User: A tyrosine near the end of bacterial 5-hydroxyisourate hydrolase lies among the hydrophobic side chains of a 79-residue minibinder. How do the two fit together?

Target: MSLSTHVLDNATGEPARGVPVRLERRDGDGWTPVADGRTDTDGRLRDWVPAGAWGAGAYRLVFDTADHIGPDAFFPEVAVVFQVADPARHHHVPLLLSPYGYTTYRGS

Starting binder: GLPPNAAFDLGSGEFREYLKEMLRQATSAAELRRFRRFLRWLRPDVLETLEVEGNAELREEWREFFEYMFRRIDARLAQ

Predicted starting complex, target first:
């Protein structure tokens, strides 16, 4: 169905624009590429996964946070692993950067 | 303080407490304005997520929560 993300940076109070993001699906012992993109000027990435590219399974979003923060980033890359039980539903998996870590959330 | 890296469920109340603690830790006008900008970007994502999931009651709780947070920030900035 569809997957979106949003990268917000609480250190600046602004979205993180142009952040490279890749989506990978768990495949046995490893990860198979599914999609990649960059966050837009509002820090969002929507409608970026090809319709035939996914189903139920485990996935990870990998954010190149060093591209946004800089070469000395303590978190140069962030991976968020999540489950897709019903691929017909929309999934939103955001990344919230803060001065001391990062956060994500899910709905109810 | 706040845990360094957390994944939250919007329905548990923990994320709202996390956001309230971030507000408590903001001490300067610049920090308050930064956090207000952050919340302005966060609000539509949270409300849209809950709308898509059909959870109108929790969505209303979150709408009221954002209104409360903005009021608190704006009151502190007025001082």
């Amino acid at each position: 169905m569809s997957l979106s993300t949003h990268v917000l940076d609480n250190a600046t109070g602004e979205p993180a624009r142009g952040v490279p993001v890749r989506l990978e699906r768990r495949d046995g012992d490893g990860w198979t590429p599914v999609a990649d993109g960059r966050t837009d000027t509002d820090g969002r990435l929507r409608d970026w996964v090809p319709a035939g590219a996914w189903g139920a399974g485990a996935y990870r979003l990998v954010f190149d946070t060093a591209d946004h923060i800089g070469p000395d980033a303590f978190f140069p890359e962030v991976a968020v692993v999540f489950q897709v039980a019903d691929p017909a539903r929309h999934h939103h998996v955001p990344l919230l950067l803060s001065p001391y870590g990062y956060t994500t959330y899910r709905g109810s | 303080g706040l845990p360094p890296n957390a994944a939250f469920d919007l329905g548990s109340g923990e994320f709202r407490e996390y956001l309230k603690e971030m507000l408590r830790q903001a001490t300067s006008a610049a920090e308050l304005r930064r956090f207000r900008r952050f919340l302005r970007w966060l609000r539509p994502d949270v409300l849209e997520t809950l709308e898509v999931e059909g959870n109108a009651e929790l969505r209303e709780e979150w709408r009221e929560f954002f209104e409360y947070m903005f009021r608190r920030i704006d009151a502190r900035l007025a001082q």

Advisor: That is target Y105. The binder's strand pairs with the target's Y102 to R106 stretch, while its first two helices cover target L8, N10, L96 and Y105. These structures and all outcomes come from prediction, with no binding measured. Each round alters the template, meaning the best design so far.

User: Round one makes L2->I and E53->A. Binder L2 has no stable contact, while E53 in helix 2 touches target G107 and hydrogen-bonds to S108. What happens?

Advisor: Predicted binding is essentially unchanged, so the template stays. A53 only grazes target R89, suggesting the bonds to S108 contribute little.

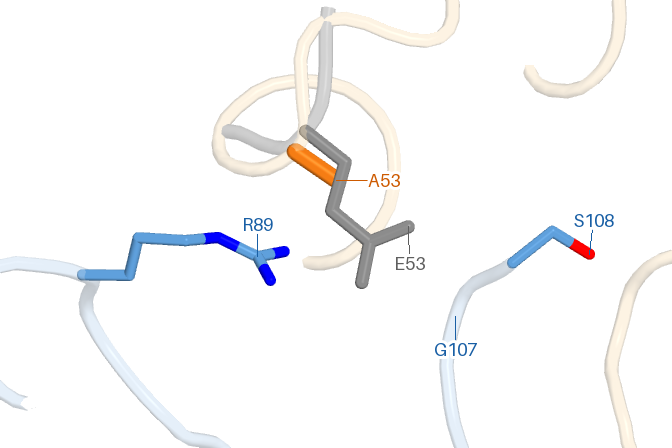
E53->A near target R89, G107 and S108, with the old side chain gray, the new one orange and target residues blue. The close-ups each come from a single predicted structure, whose polar contacts are dashed; some don't hold up in repeat predictions, and the text doesn't count them.

User: What about F35->Y and V52->I in helix 2, where the old residues graze target N10 and H90, respectively?

Advisor: Predicted affinity holds about level, and neither is kept. Y35 rests against N10, while I52 still hardly reaches H90.

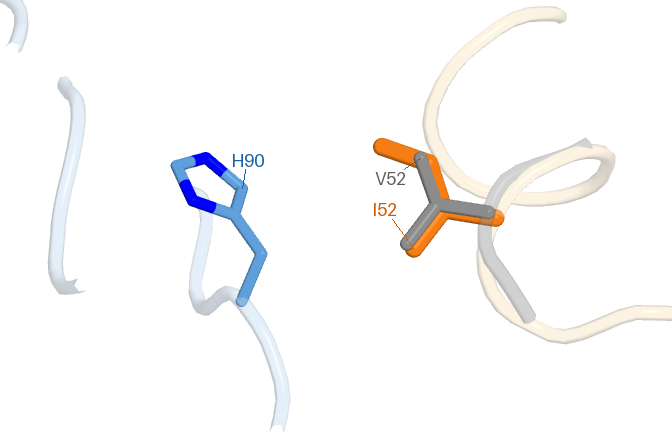
V52->I beside target H90.

User: Now F35->Y comes with M22->E. In helix 1, M22 leans on target N10, which F35 brushes.

Advisor: This is a better predicted binder and becomes the template. E22 hydrogen-bonds to N10, and Y35 lies against it. Since Y35 brought no gain alongside I52, the likelier cause is giving the asparagine's amide a polar partner, though the substitutions may cooperate.

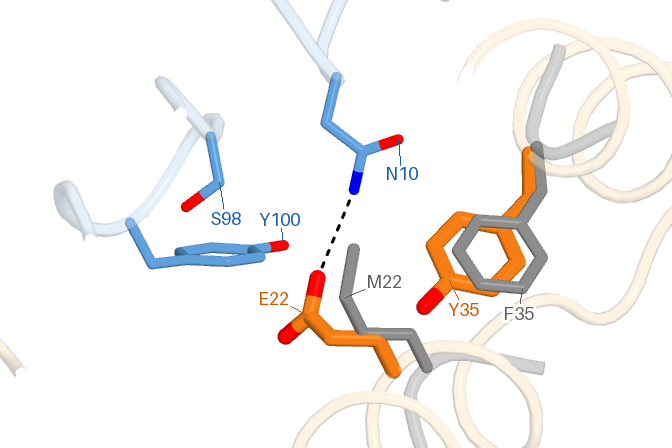
M22->E and F35->Y with target N10, S98 and Y100.

User: How do L10->V and E22->K fare? Binder loop residue L10 lies along target Y105, R106 and G107, and E22 bonds to target N10.

Advisor: Predicted affinity decreases sharply. V10 keeps the leucine's contacts, but K22 loses the hydrogen bond and binder Y35 leaves N10. Disruption around that asparagine seems the likelier cause.

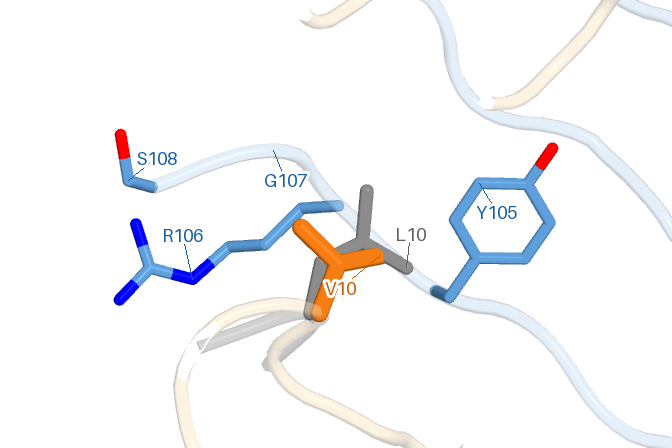
L10->V against target Y105, R106, G107 and S108.

User: Consider D9->L, R37->N and E53->Q. Binder D9 skims the target's tail, and E53 contacts G107 and S108 there. R37 in helix 2 bonds to target T12's backbone, touches G13 and forms a salt bridge with E14.

Advisor: The predicted loss is large. The binder cannot be placed reliably, so its new contacts are unknown. Asparagine lacks arginine's reach and charge, which may matter, but no substitution is isolated.

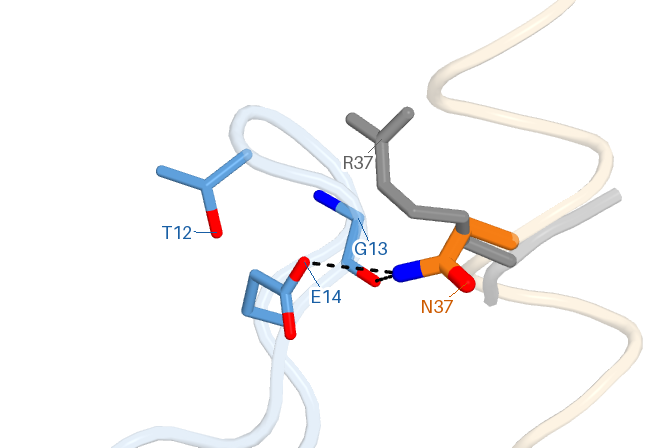
R37->N with target T12, G13 and E14.

User: And N5->V, E31->D and P44->A? Strand residue N5 rests on target Y102. In helix 2, E31 has no lasting contact and P44 grazes target R44.

Advisor: Predicted binding is improved, and all three enter the template. V5 still rests on Y102, binder F38 gains target G13, and binder D45 gains target H92 and a hydrogen bond to Y105. Valine favors strands, and replacing proline may relax the helix, so either could help.

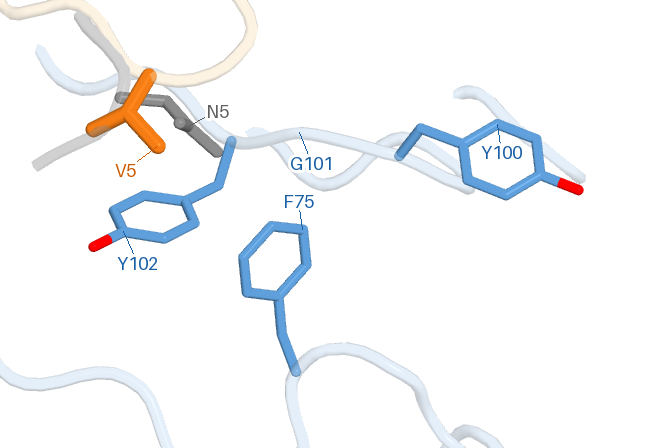
N5->V among target F75, Y100, G101 and Y102.

User: What follows from V5->F, R34->Q and L50->H? V5 touches target Y102. In helix 2, R34 hydrogen-bonds to target N10 and covers A11 and T12, while L50 skims the target's tail.

Advisor: This is a far poorer predicted binder. No dependable arrangement emerges, so contacts cannot explain it, although losing arginine's hold on the loop is plausible.

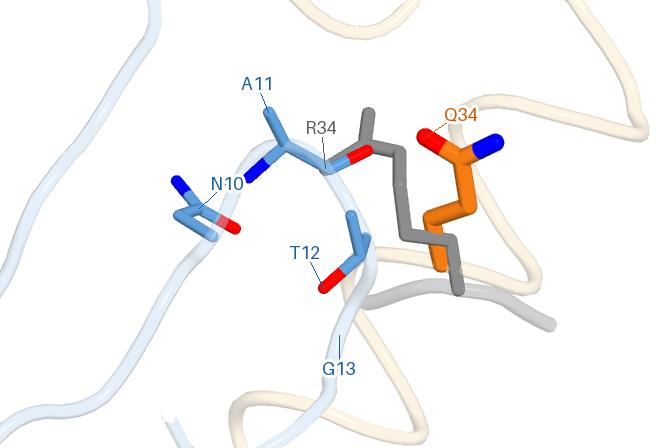
R34->Q beside target N10, A11, T12 and G13.

User: Next come L10->D and L50->S. Binder L10 covers target Y105 to G107, with a backbone bond to R106, and L50 just reaches G107 and S108.

Advisor: Predicted binding is greatly reduced. D10 has no stable contact, and binder residues 4 to 6 lose target Y102, while S50 remains marginal. A charge in this hydrophobic spot probably loosens the strand pairing.

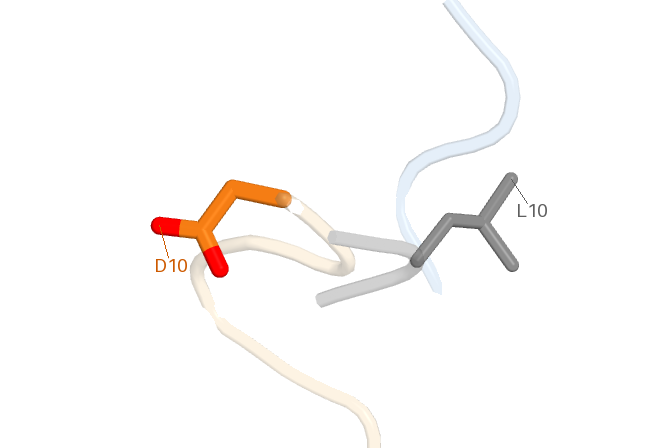
L10->D, with the old binder laid onto the new pose.

User: What of A6->G, D9->G and D45->G? A6 pairs with the backbone of target Y102 and T104, and D9 brushes R106 and G107. D45 in helix 2 hydrogen-bonds to target H6, H92 and Y105 and salt-bridges R44.

Advisor: Predicted affinity decreases steeply. G6 keeps its backbone bonds and G9 stays peripheral, but G45 loses the polar network. That probably matters, though glycines may also destabilize the strand and helix.

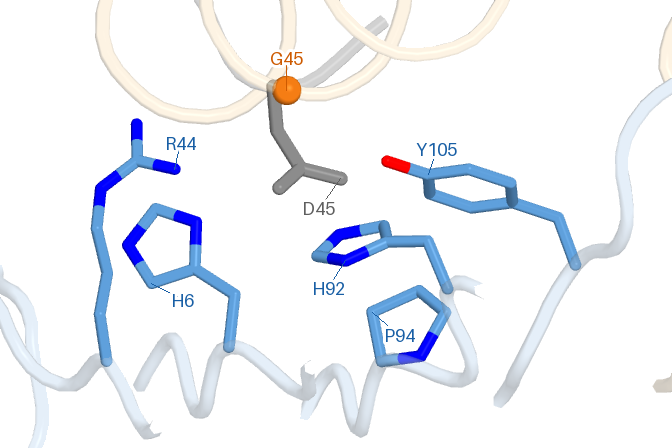
D45->G with target H6, R44, H92, P94 and Y105.

User: How about P4->A and F15->L? Loop residue P4 makes a backbone bond with target Y102, and F15 in helix 1 contacts target L96 and Y105.

Advisor: They bring a predicted gain, and both join the template. A4 keeps the bond, L15 touches only Y105, and binder D45 loses its salt bridge to target R44. The contacts do not explain the improvement.

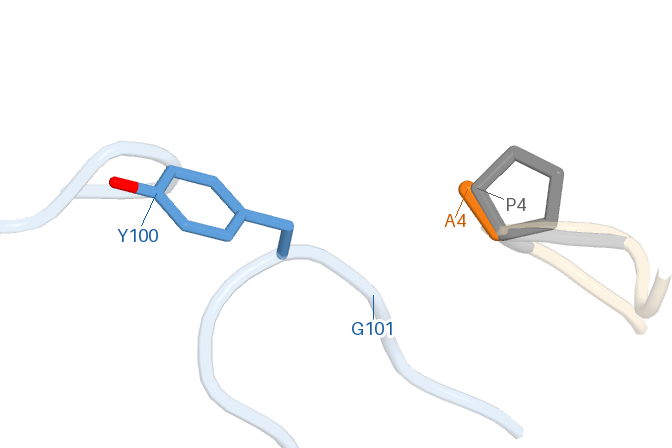
P4->A near target Y100 and G101.

User: Then E22->D and E48->W? E22 bonds to target N10, and E48 in helix 2 forms salt bridges with target R44 and R46.

Advisor: Predicted binding is reduced. D22 retains the bond, while W48 lies against target M1, H90 and H92. That packing may not repay the lost charge pairing, although the shorter aspartate could also contribute.

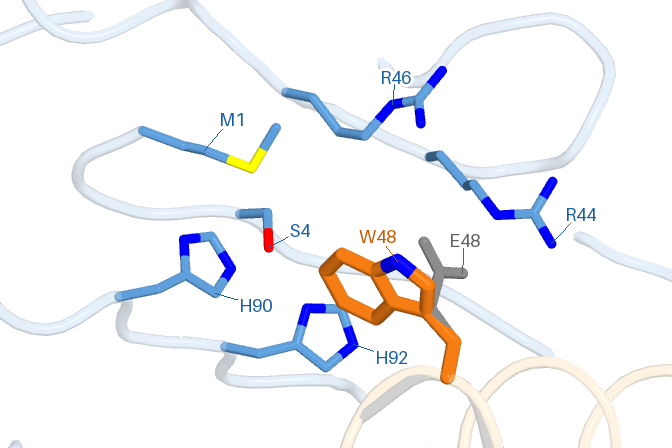
E48->W amid target M1, R44, R46, H90 and H92.

User: Take V5->H and R34->S. V5 now sits against target F75 and Y102, and R34 holds target N10, A11 and T12.

Advisor: The result is a much poorer predicted binder. H5 keeps both aromatic neighbors, while S34 bonds to the backbone of target T12 and G13 and leaves N10. Serine seems too short to replace arginine, though histidine may share the blame.

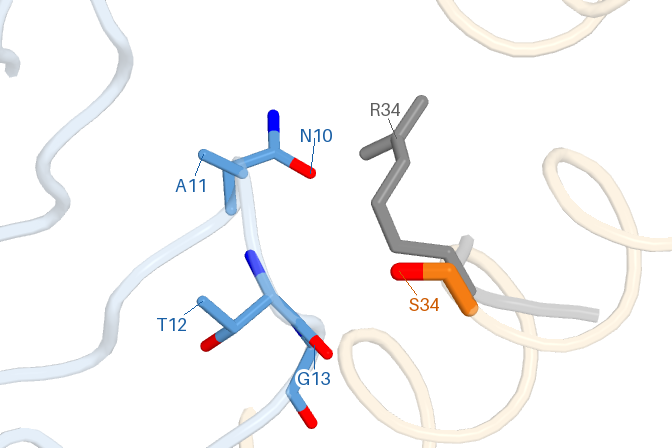
R34->S with target N10, A11, T12 and G13.

User: What do V5->W and L42->F do? V5 touches target F75 and Y102, and L42 in helix 2 meets target L8, L96 and Y105.

Advisor: A large predicted loss follows. F42 keeps the same partners, but W5 loses F75, and binder Y18 leaves target T103. Extra bulk at either position may disturb the fit.

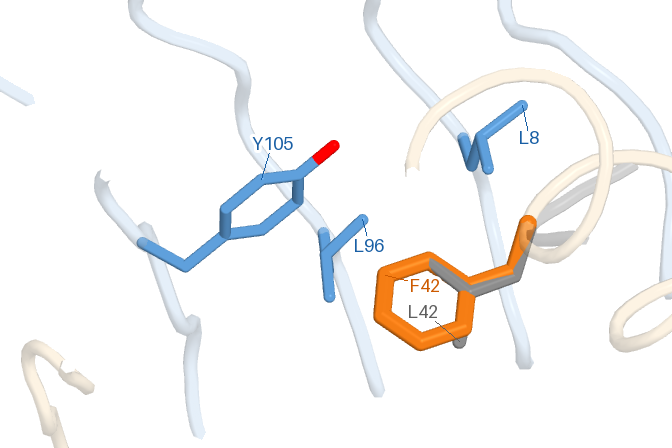
L42->F against target L8, L96 and Y105.

User: And V5->L with F38->L? V5 has those same aromatic neighbors, while F38 in helix 2 covers target L8, N10, G13 and L96.

Advisor: Predicted affinity decreases. L38 keeps its partners, but L5 loses target F75, and binder Y18, Y35 and L42 lose target T103, N10 and L96, respectively. Valine's shape, the aromatic ring or both may support the surrounding packing.

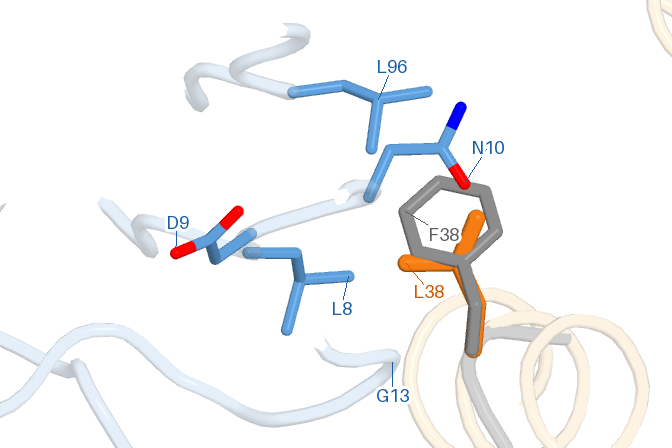
F38->L among target L8, D9, N10, G13 and L96.

User: What about E22->Q, F38->R and L58->N? E22 bonds to target N10, F38 spans the patch from N10 to L8 and L96, and L58 in helix 3 has no stable target contact.

Advisor: Predicted binding is severely reduced. R38 bonds to N10 but abandons L8 and L96, while binder Q22, R34 and Y35 lose their hold on N10. N58 stays off the target. A charge beside the hydrophobic patch is a likely contributor.

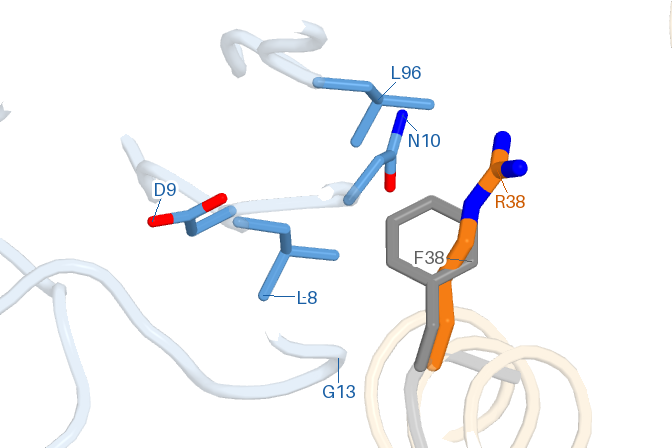
F38->R with target L8, D9, N10, G13 and L96.

User: In the strand, how do A6->I, A7->I and F8->R fare? A6 pairs with target Y102 and T104, A7 grazes T104, and F8 rests on T103 while pairing with T104 and R106.

Advisor: This is a poorer predicted binder, so the template stands. I6 and I7 contact T103 and T104, respectively, but I6 loses the Y102 backbone bond. R8 keeps its backbone bonds, yet both it and binder Y18 leave T103. The isoleucines apparently cannot offset those losses.

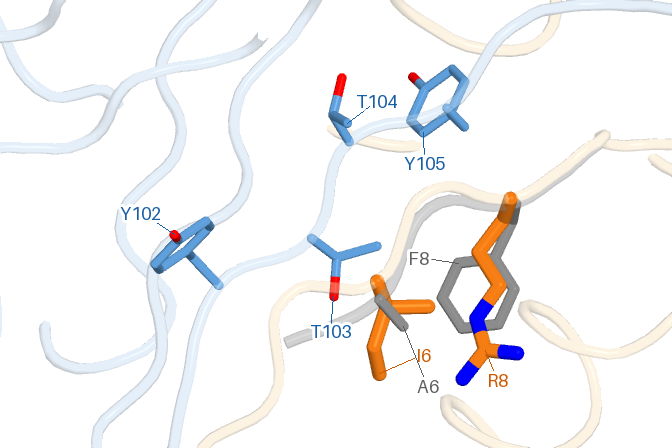
F8->R and A6->I along target Y102, T103, T104 and Y105.

User: Which design is best overall?

Advisor: It carries P4->A, N5->V, F15->L, M22->E, E31->D, F35->Y and P44->A, and is a far better predicted binder than the start.

Final binder: GLPAVAAFDLGSGELREYLKEELRQATSAADLRRYRRFLRWLRADVLETLEVEGNAELREEWREFFEYMFRRIDARLAQ

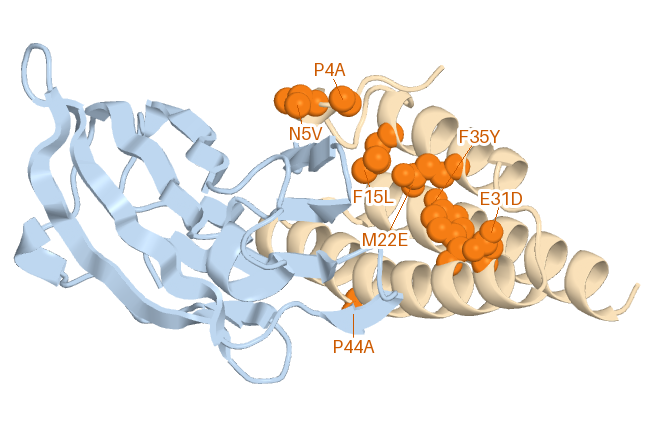
The final complex, with the target pale blue, the binder pale orange and side chains that differ from the start as orange spheres.

User: What does this target want from a binder?

Advisor: The predictions favor a binder strand paired with target Y102 to R106, with compact V5, small A6, aromatic F8 and hydrophobic L10. Over target L8, L96 and Y105, they favor nonpolar side chains at binder L15, F38, W41, L42 and V46, although W41 and V46 are never varied.

Around that core, they favor polar partners with enough reach: binder E22 and R34 for target N10, R37 for target E14, D45 for target H6, H92 and Y105, and E48 for target R44 and R46.

They disfavor charge at binder positions 8, 10 and 38, lysine at 22, extra bulk at 5 and 42, and shorter side chains at 34, 37 and 45. Because the substitutions come in groups, each of these preferences remains an inference.